# Designing a minibinder against a Streptomycetaceae PadR regulator

This site on a PadR family transcriptional regulator from Streptomycetaceae mixes several kinds of chemistry. Arginines bring positive charge, tyrosines and prolines present rings, and glycines leave backbone exposed. A binder has to accommodate them all on one surface.

Target sequence: MVPGITNPGGSSDASAASDASAASDASAASNASAASDGPVATQLRKGVLEYCVLALLRDGPRYGVELLQELGRYPMLATSQGTIYPLLSRLRRAGLADTFLRDSASGPSRRYYTLTDAGREALQEFAALWPAFRETVDHVLDLDLDLDLDPGENP

The starting design, a 73-residue helical minibinder: NFDVYAAVRDLRRMLRREGRSLDQLLANYESYDRATLIRVLERILEEIEDDEGDDAEMLRDMLRDIIHRARAQ

The predicted pose of the binder on its target:
């Protein structure tokens, strides 16, 4: 038995419990970029992306490219035209978004999306569940997460 | 920052599923100057103008937005 031999590189990310400070440096920056492109991030986005889109529609009409650009400000939510337009079509069919065409002097009309009453209710239900869901997952993963008592600090 | 080339790449992929080979009009899109790209996109939009269904409406919306962005550049 040789208890002192440990593979430090292989187990540090897998034993995520207590090494949060070691992952906060250059490794964290590199992992954030690679993680946003990986299969795990893709699966996480599938569960939440439509509600992020509904949230972006809360403050007024948006068109597809505009939504794509807003989501792109957040690496974990960045997506493509091949994803956003089918998502918008699904929201329209589900009655969570309405649309209208707006004329433009410089090109063809654009389709704008607006939040319906049903879409607002779906967003409110998601927003009500999310803190408890997030906290539960963090506890199961043994992450050091205090409830953020300043929720308006960064939207 | 909207990337027109990436948007056309996604559009081509979705047009292939359409089944009329409209994506072939964009096979050489990277070599098109801006005016040519816009004309080809407008041609495709015209070809599907009267198509029915949610998929056609989605493609028209993508085309409209790409054309807008290409004209703004």
């Amino acid at each position: 038995m040789v208890p002192g031999i440990t593979n430090p590189g292989g187990s540090s990310d897998a034993s995520a419990a207590s090494d949060a400070s070691a992952a906060s440096d250059a490794s964290a920056a590199s992992n954030a970029s690679a993680a946003s492109d990986g299969p795990v991030a893709t699966q996480l986005r599938k569960g939440v992306l439509e509600y992020c889109v509904l949230a972006l529609l809360r403050d007024g009409p948006r068109y597809g490219v505009e939504l794509l650009q807003e989501l792109g400000r957040y690496p974990m939510l960045a997506t493509s035209q091949g994803t956003i337009y089918p998502l918008l079509s699904r929201l329209r069919r589900a009655g969570l978004a309405d649309t209208f065409l707006r004329d433009s002097a410089s090109g063809p009309s654009r389709r704008y999306y607006t939040l319906t009453d049903a879409g607002r209710e779906a967003l409110q239900e998601f927003a009500a569940l999310w803190p408890a869901f997030r906290e539960t997952v963090d506890h199961v993963l043994d992450l050091d997460l205090d409830l953020d008592l300043d929720p308006g600090e960064n939207p | 920052n909207f990337d027109v080339y990436a948007a056309v790449r996604d559009l081509r992929r979705m047009l292939r599923r359409e089944g009329r080979s409209l994506d072939q009009l964009l096979a050489n899109y990277e070599s098109y100057d801006r005016a040519t790209l816009i004309r080809v996109l407008e041609r495709i939009l015209e070809e599907i103008e009267d198509d029915e269904g949610d998929d056609a409406e989605m493609l028209r919306d993508m085309l409209r937005d790409i054309i807008h962005r290409a004209r703004a550049q």

All structures and outcomes here are computed predictions, untested by experiment.

The binder meets the target mainly through its first and fourth helices. Edits always refer to binder residues. Each variant is made from, and compared with, the baseline, which is the best design so far.

## Met14→Asp

The predicted outcome of Met14→Asp is a loss of affinity. In the first helix, methionine rests against the target's Pro86, whereas the aspartate variant cannot be placed reliably. A short, charged side chain is probably a poor partner for the nonpolar proline ring. Met14 stays.

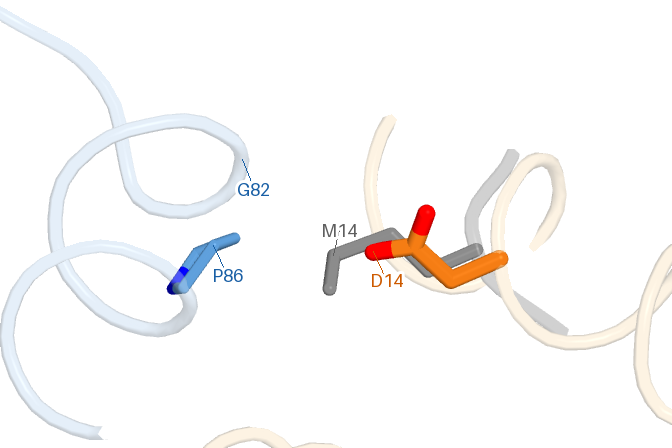
Met14→Asp near target Gly82 and Pro86, with the old side chain gray, the new one orange and target residues blue. Throughout, dashed lines are the polar contacts of just the one model drawn; a bond that most other predictions lack is treated as absent in the text.

## Asp61→Trp

Adding Asp61→Trp to the binder should make binding much weaker. This fourth-helix aspartate lies against the target's Tyr85 and forms a salt bridge with its Arg111. Tryptophan removes the charge and adds a bulky ring, and either change could explain why no dependable arrangement emerges. The edit is dropped.

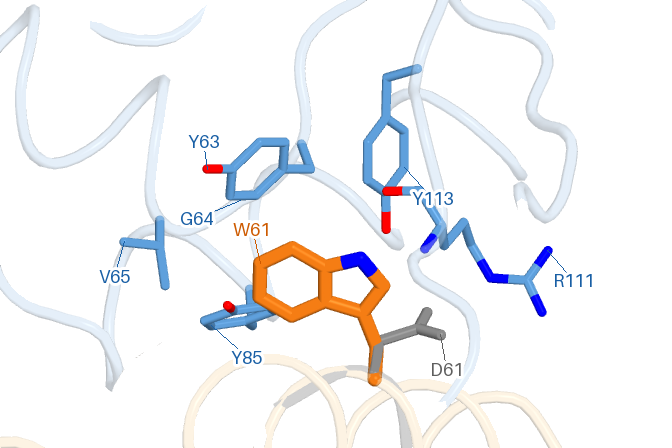
Asp61→Trp laid onto the baseline pose, with target Tyr63, Val65, Tyr85 and Arg111.

## Ile66→Tyr

Ile66→Tyr produces far weaker predicted binding. The isoleucine, in the fourth helix, only grazes the target's Gln81, and the variant's position on the target is uncertain. So light a contact does not explain so large a loss, though tyrosine may simply not fit. Ile66 is retained.

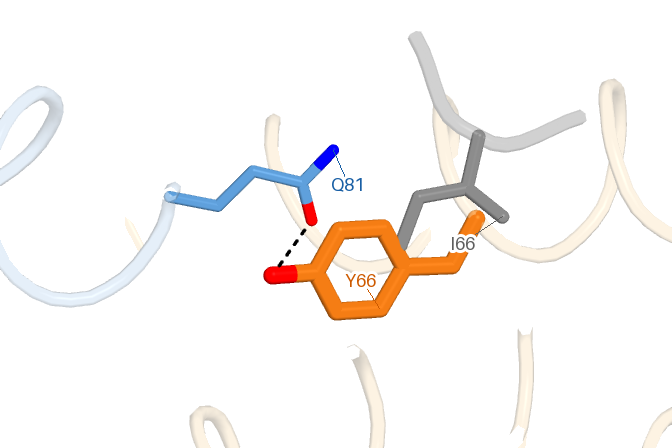
Ile66→Tyr beside target Gln81.

## Ala7→Pro

The binder with Ala7→Pro is a much weaker predicted candidate than the baseline. Alanine sits against the target's Gln81, while the proline variant has no well-defined docking. Proline lacks a backbone amide hydrogen and restricts backbone angles, so it may distort the first helix. Ala7 stays.

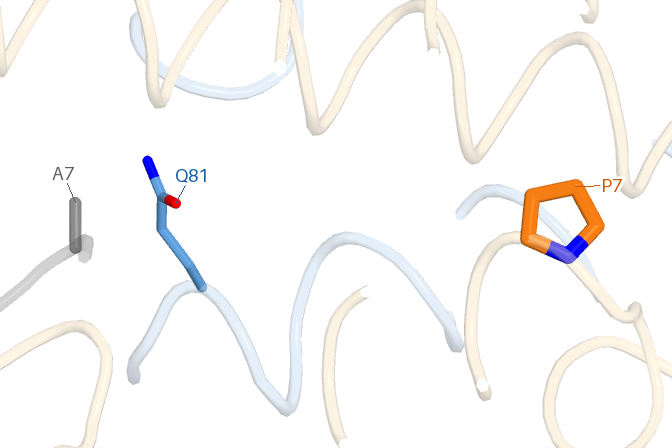
Ala7→Pro laid onto the baseline pose, next to target Gln81.

## Met62→Val

With Met62→Val, recognition of the target is expected to deteriorate. Methionine reaches from the fourth helix to the target's Gln81 and Tyr85. Valine is also nonpolar, but it is shorter and less suited to a helix, and the variant cannot be confidently positioned. Reach and flexibility probably matter here, and Met62 is kept.

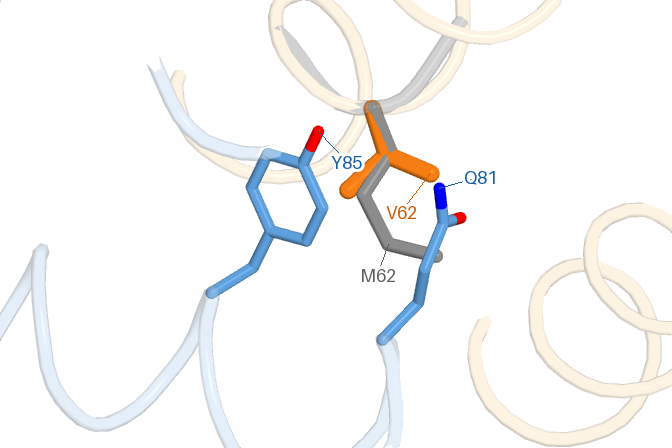
Met62→Val laid onto the baseline pose, with target Gln81 and Tyr85.

## Asp10→Ile, Asp54→Tyr and Asp65→Tyr

For Asp10→Ile, Asp54→Tyr and Asp65→Tyr together, the prediction is a large loss of affinity. In the baseline, Asp10 hydrogen-bonds to the backbone of target Gln81 and Gly82. Asp54 forms a salt bridge with target Arg93, and Asp65 hydrogen-bonds to target Tyr85. All three carboxylates disappear and no reliable complex results. The loss cannot be assigned to one edit, and none is kept.

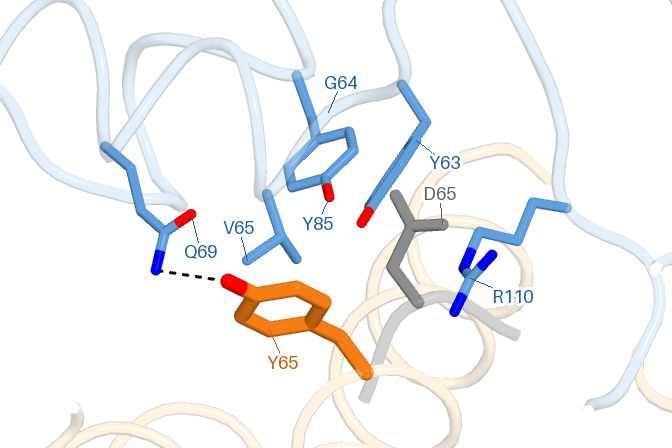
Asp65→Tyr among target Tyr63, Val65, Tyr85 and Arg110.

## Asp10→Asn

Introducing Asp10→Asn alone should weaken binding. Asparagine is about the size of aspartate but neutral, and the variant's placement becomes uncertain. This suggests that the backbone of target Gln81 and Gly82 favors a charged hydrogen-bond acceptor from the first helix. Asp10 remains.

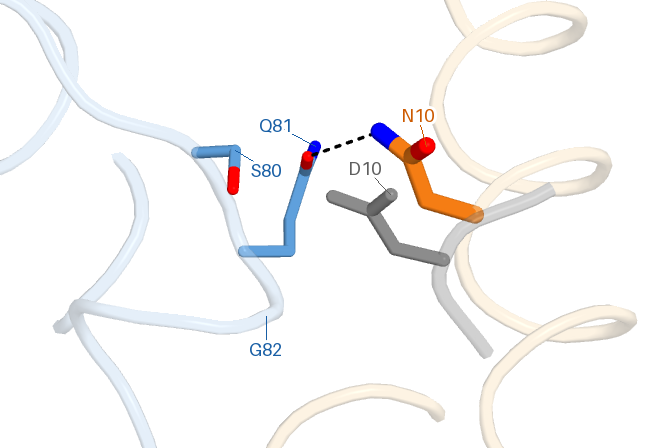
Asp10→Asn beside target Ser80, Gln81 and Gly82.

## His68→Phe

What His68→Phe yields is tighter predicted binding. Near the end of the fourth helix, histidine touches the target's Gly107, Pro108 and Arg110, hydrogen-bonding to Arg110 and the Pro108 backbone. Phenylalanine gives up those bonds and lies against target Tyr63, Ser104 and Arg110. A nonpolar ring may suit the flat faces of tyrosine and arginine better.

Nearby, binder Arg64 gains contact with target Ser109, binder Asp65 reaches target Tyr63, and binder Arg69 hydrogen-bonds to target Gln69. Meanwhile binder Phe2 loses target Gln81, and binder Asp10 loses target Gly82. This variant becomes the baseline.

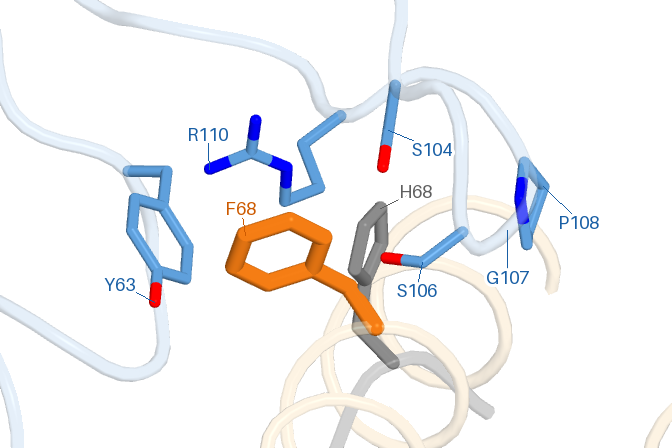
His68→Phe with target Tyr63, Ser104, Pro108 and Arg110.

## Tyr29→Val, Asp54→Glu and Arg69→Val

The binder carrying Tyr29→Val, Asp54→Glu and Arg69→Val is a far stronger predicted candidate than the baseline. Position 29, in the second helix, makes no lasting target contact with either side chain. Glu54 preserves the salt bridge to target Arg93. Val69 keeps the old arginine's contact with target Val65 but gives up target Tyr63 and the hydrogen bond to target Gln69.

Binder Asp10 regains its bond to the target's Gly82 backbone, and binder Phe68 picks up target Pro108. Binder Arg64 loses target Ser109, and binder Asp65 loses a bond to the target's Gly64 backbone.

Removing a positive charge facing an arginine-rich site may help, but the contacts do not clearly explain the size of the gain, and no edit is isolated. All three enter the baseline.

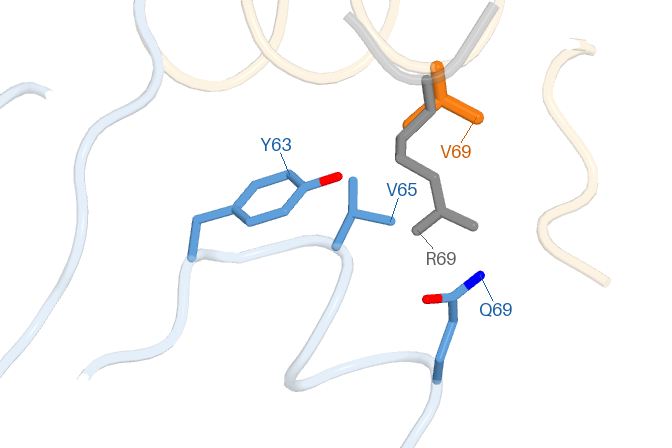
Arg69→Val beside target Tyr63, Val65 and Gln69.

## Asp65→Gln

With Asp65→Gln, recognition of the target is predicted to deteriorate sharply. The aspartate nestles among target Tyr63, Val65 and Tyr85 and hydrogen-bonds to Tyr85. Glutamine can also form hydrogen bonds, yet the variant finds no convincing fit. Its extra length, its lack of charge or both may be responsible. Asp65 stays.

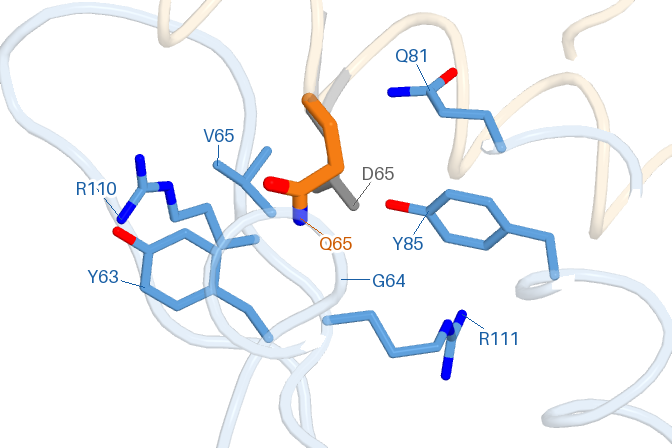
Asp65→Gln among target Tyr63, Val65, Tyr85 and Arg111.

## Arg64→His, Asp65→Ser and Phe68→Trp

The computed outcome of Arg64→His, Asp65→Ser and Phe68→Trp is a large loss of affinity. Binder Arg64 touches target Pro108 but also lies near the like-charged target Arg111, so histidine might ease a repulsion. However, serine removes the carboxylate beside target Tyr85, and tryptophan enlarges the ring facing target Tyr63 and Arg110. Without a trustworthy model of the complex, these effects cannot be separated. The baseline stands.

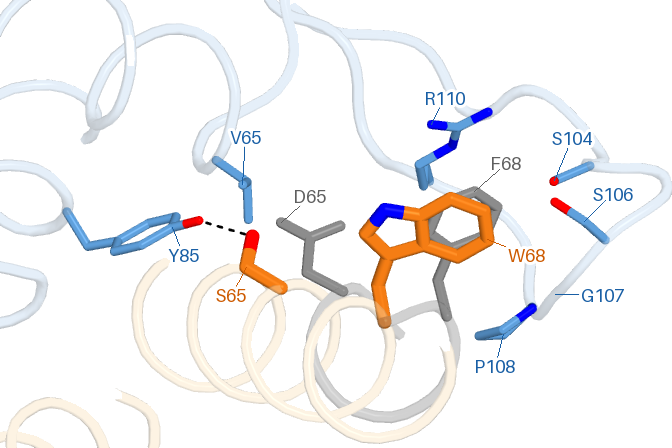
Phe68→Trp and Asp65→Ser with target Val65, Tyr85, Pro108 and Arg110.

## Glu54→Arg, Glu57→Asp and Met58→Lys

Adding Glu54→Arg, Glu57→Asp and Met58→Lys should make binding much weaker. Arg54 still touches target Arg93, but a salt bridge becomes a pairing of like charges. The shorter Asp57 loses glutamate's bridges to target Arg92 and Arg111. Lys58 keeps methionine's contacts with target Tyr85 and Pro86 and adds Ser89.

Binder Asp10 also loses its bond to target Gly82, and binder Phe68 leaves target Pro108. Making this end of the fourth helix more positive probably works against the target's arginines, though the edits' shares are unknown. None is carried forward.

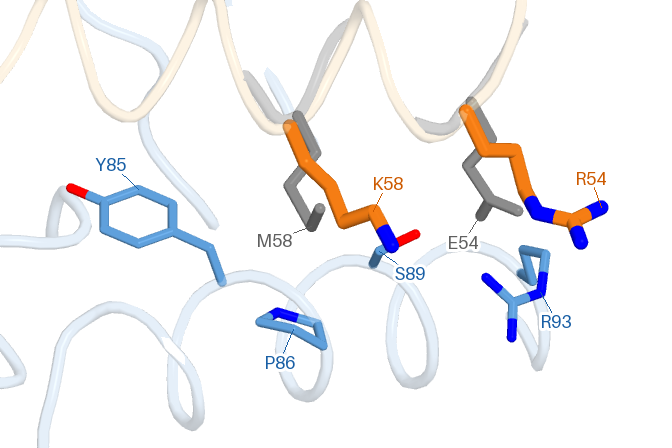
Met58→Lys and Glu54→Arg with target Tyr85, Pro86, Ser89 and Arg93.

## Met58→Glu, Asp65→Glu and Phe68→Glu

Met58→Glu, Asp65→Glu and Phe68→Glu together give far weaker predicted binding. The variant has no dependable placement, despite adding negative charge opposite a positive site. Binder Met58 and Phe68 both cover target tyrosine and proline rings, where burying a carboxylate is likely to be costly. Glu65 keeps its charge but may be too long beside target Tyr85. Any of these could contribute, and all are discarded.

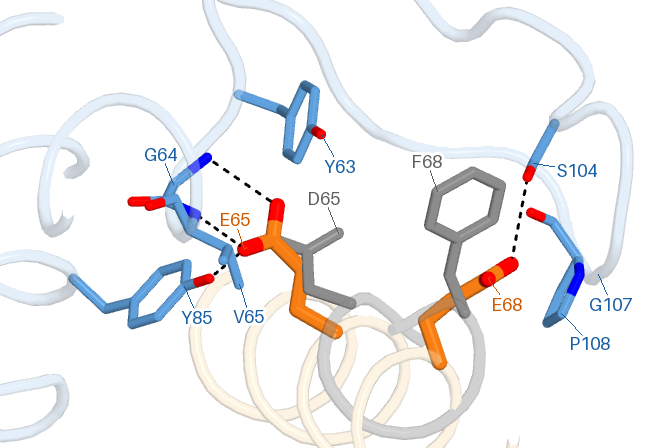
Asp65→Glu and Phe68→Glu with target Tyr63, Val65, Tyr85 and Pro108.

## Phe2→Tyr, Asp10→Asn and Phe68→Met

With Phe2→Tyr, Asp10→Asn and Phe68→Met, the binder is a much weaker predicted candidate than the baseline. Tyr2, in the N-terminal loop, keeps target Val65 and adds target Leu68. Asn10 trades the two backbone hydrogen bonds for a bond to target Gln81. Met68 retains target Tyr63 and Arg110 and gains Val65, but loses Ser104 and Pro108.

The binder shifts, separating its Asp61, Asp65 and Ile66 from target Tyr85, Tyr63 and Gln81, respectively. Asn10 is a plausible contributor, given its earlier result alone. The baseline is unchanged.

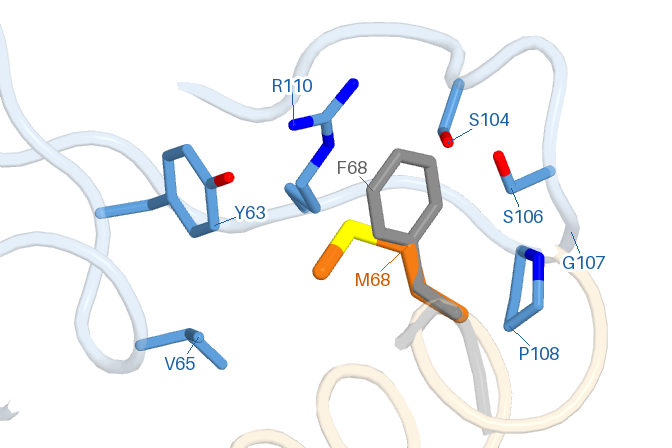
Phe68→Met among target Tyr63, Val65, Pro108 and Arg110.

## Phe2→Tyr, Asp10→Arg and Ile67→Leu

If Phe2→Tyr, Asp10→Arg and Ile67→Leu are made, recognition of the target is expected to decline. Tyr2 stays on target Val65 and adds a hydrogen bond to target Gln81, while Leu67 preserves isoleucine's contact with target Pro108. Arg10 touches target Ser80 but loses both backbone bonds, as might be expected when a donor replaces an acceptor.

Binder Asp61, Ile66 and Phe68 also lose target Tyr85, Gln81 and Pro108, respectively. Position 10 is a likely cause, although it is not isolated here. The edits are not kept.

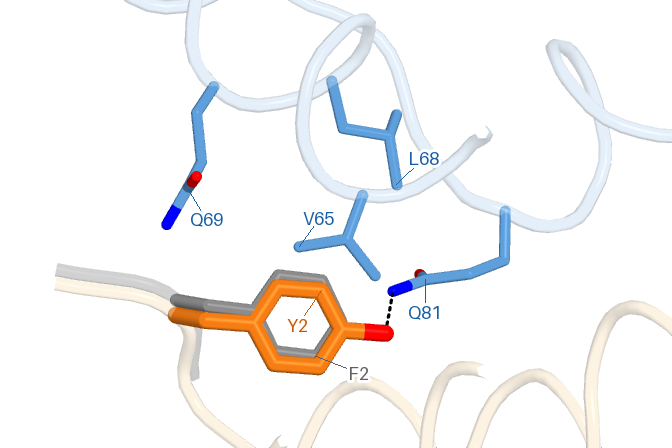
Phe2→Tyr with target Val65, Leu68, Gln69 and Gln81.

## Ala7→Asp, Glu57→Asp and Asp65→Ser

For Ala7→Asp, Glu57→Asp and Asp65→Ser, the predicted outcome is a large loss of affinity. Asp7 adds hydrogen bonds to target Gln81, including its backbone. Asp57 keeps the salt bridge to target Arg92 but loses Arg111. Ser65 hydrogen-bonds to target Gln81 and Tyr85 but no longer touches target Tyr63 or Val65.

The binder moves, bringing its Phe2, Asp10 and Met14 against target Leu68, Gly82 and Pro86, respectively. Its Asp10 loses both backbone bonds, and its Glu54 loses the bridge to target Arg93. The new contacts apparently do not compensate, and the baseline stands.

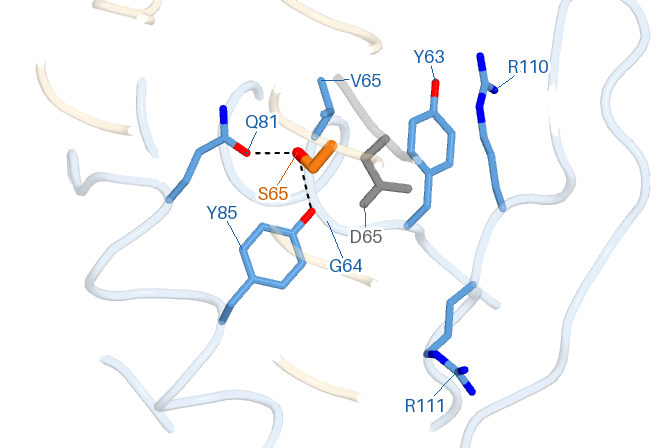
Asp65→Ser among target Tyr63, Val65, Gln81 and Tyr85.

## The resulting design

The best design combines Tyr29→Val, Asp54→Glu, His68→Phe and Arg69→Val. It is predicted to bind far better than the starting design, with a confidently modelled interface.

Its sequence: NFDVYAAVRDLRRMLRREGRSLDQLLANVESYDRATLIRVLERILEEIEDDEGEDAEMLRDMLRDIIFVARAQ

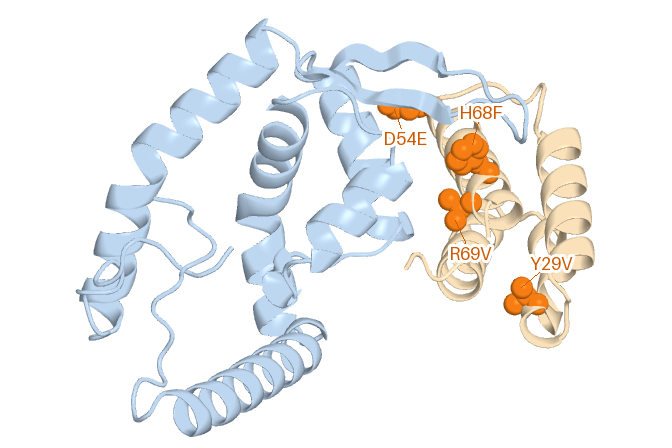
The final complex, with the target pale blue, the binder pale orange and side chains that differ from the start as orange spheres.

## What this target wants

The predictions favor acidic side chains at specific binder positions. Asp10 meets the backbone of target Gln81 and Gly82, while Asp65 bonds to target Tyr85. Glu54, Glu57 and Asp61 pair with the target's Arg93, Arg92 and Arg111. Single edits support the aspartates at 10, 61 and 65, whereas the case for the glutamates rests on combined edits.

Around these, the predictions favor nonpolar cover. Binder Met58 and Met62 lie over target Tyr85, and binder Phe68 meets target Tyr63, Pro108 and Arg110. Binder Ala7 and Ile66 touch target Gln81, and binder Phe2 and Val69 touch target Val65.

The predictions argue against neutralizing the key aspartates, putting proline at binder position 7, shortening Met62 to valine, or placing large rings at 61 or 66. Positive charge facing the target's arginines and carboxylates replacing nonpolar contacts also look unfavorable. An extra hydrogen bond does not by itself signal a better design, and phenylalanine at 68 is favored despite giving up histidine's bonds.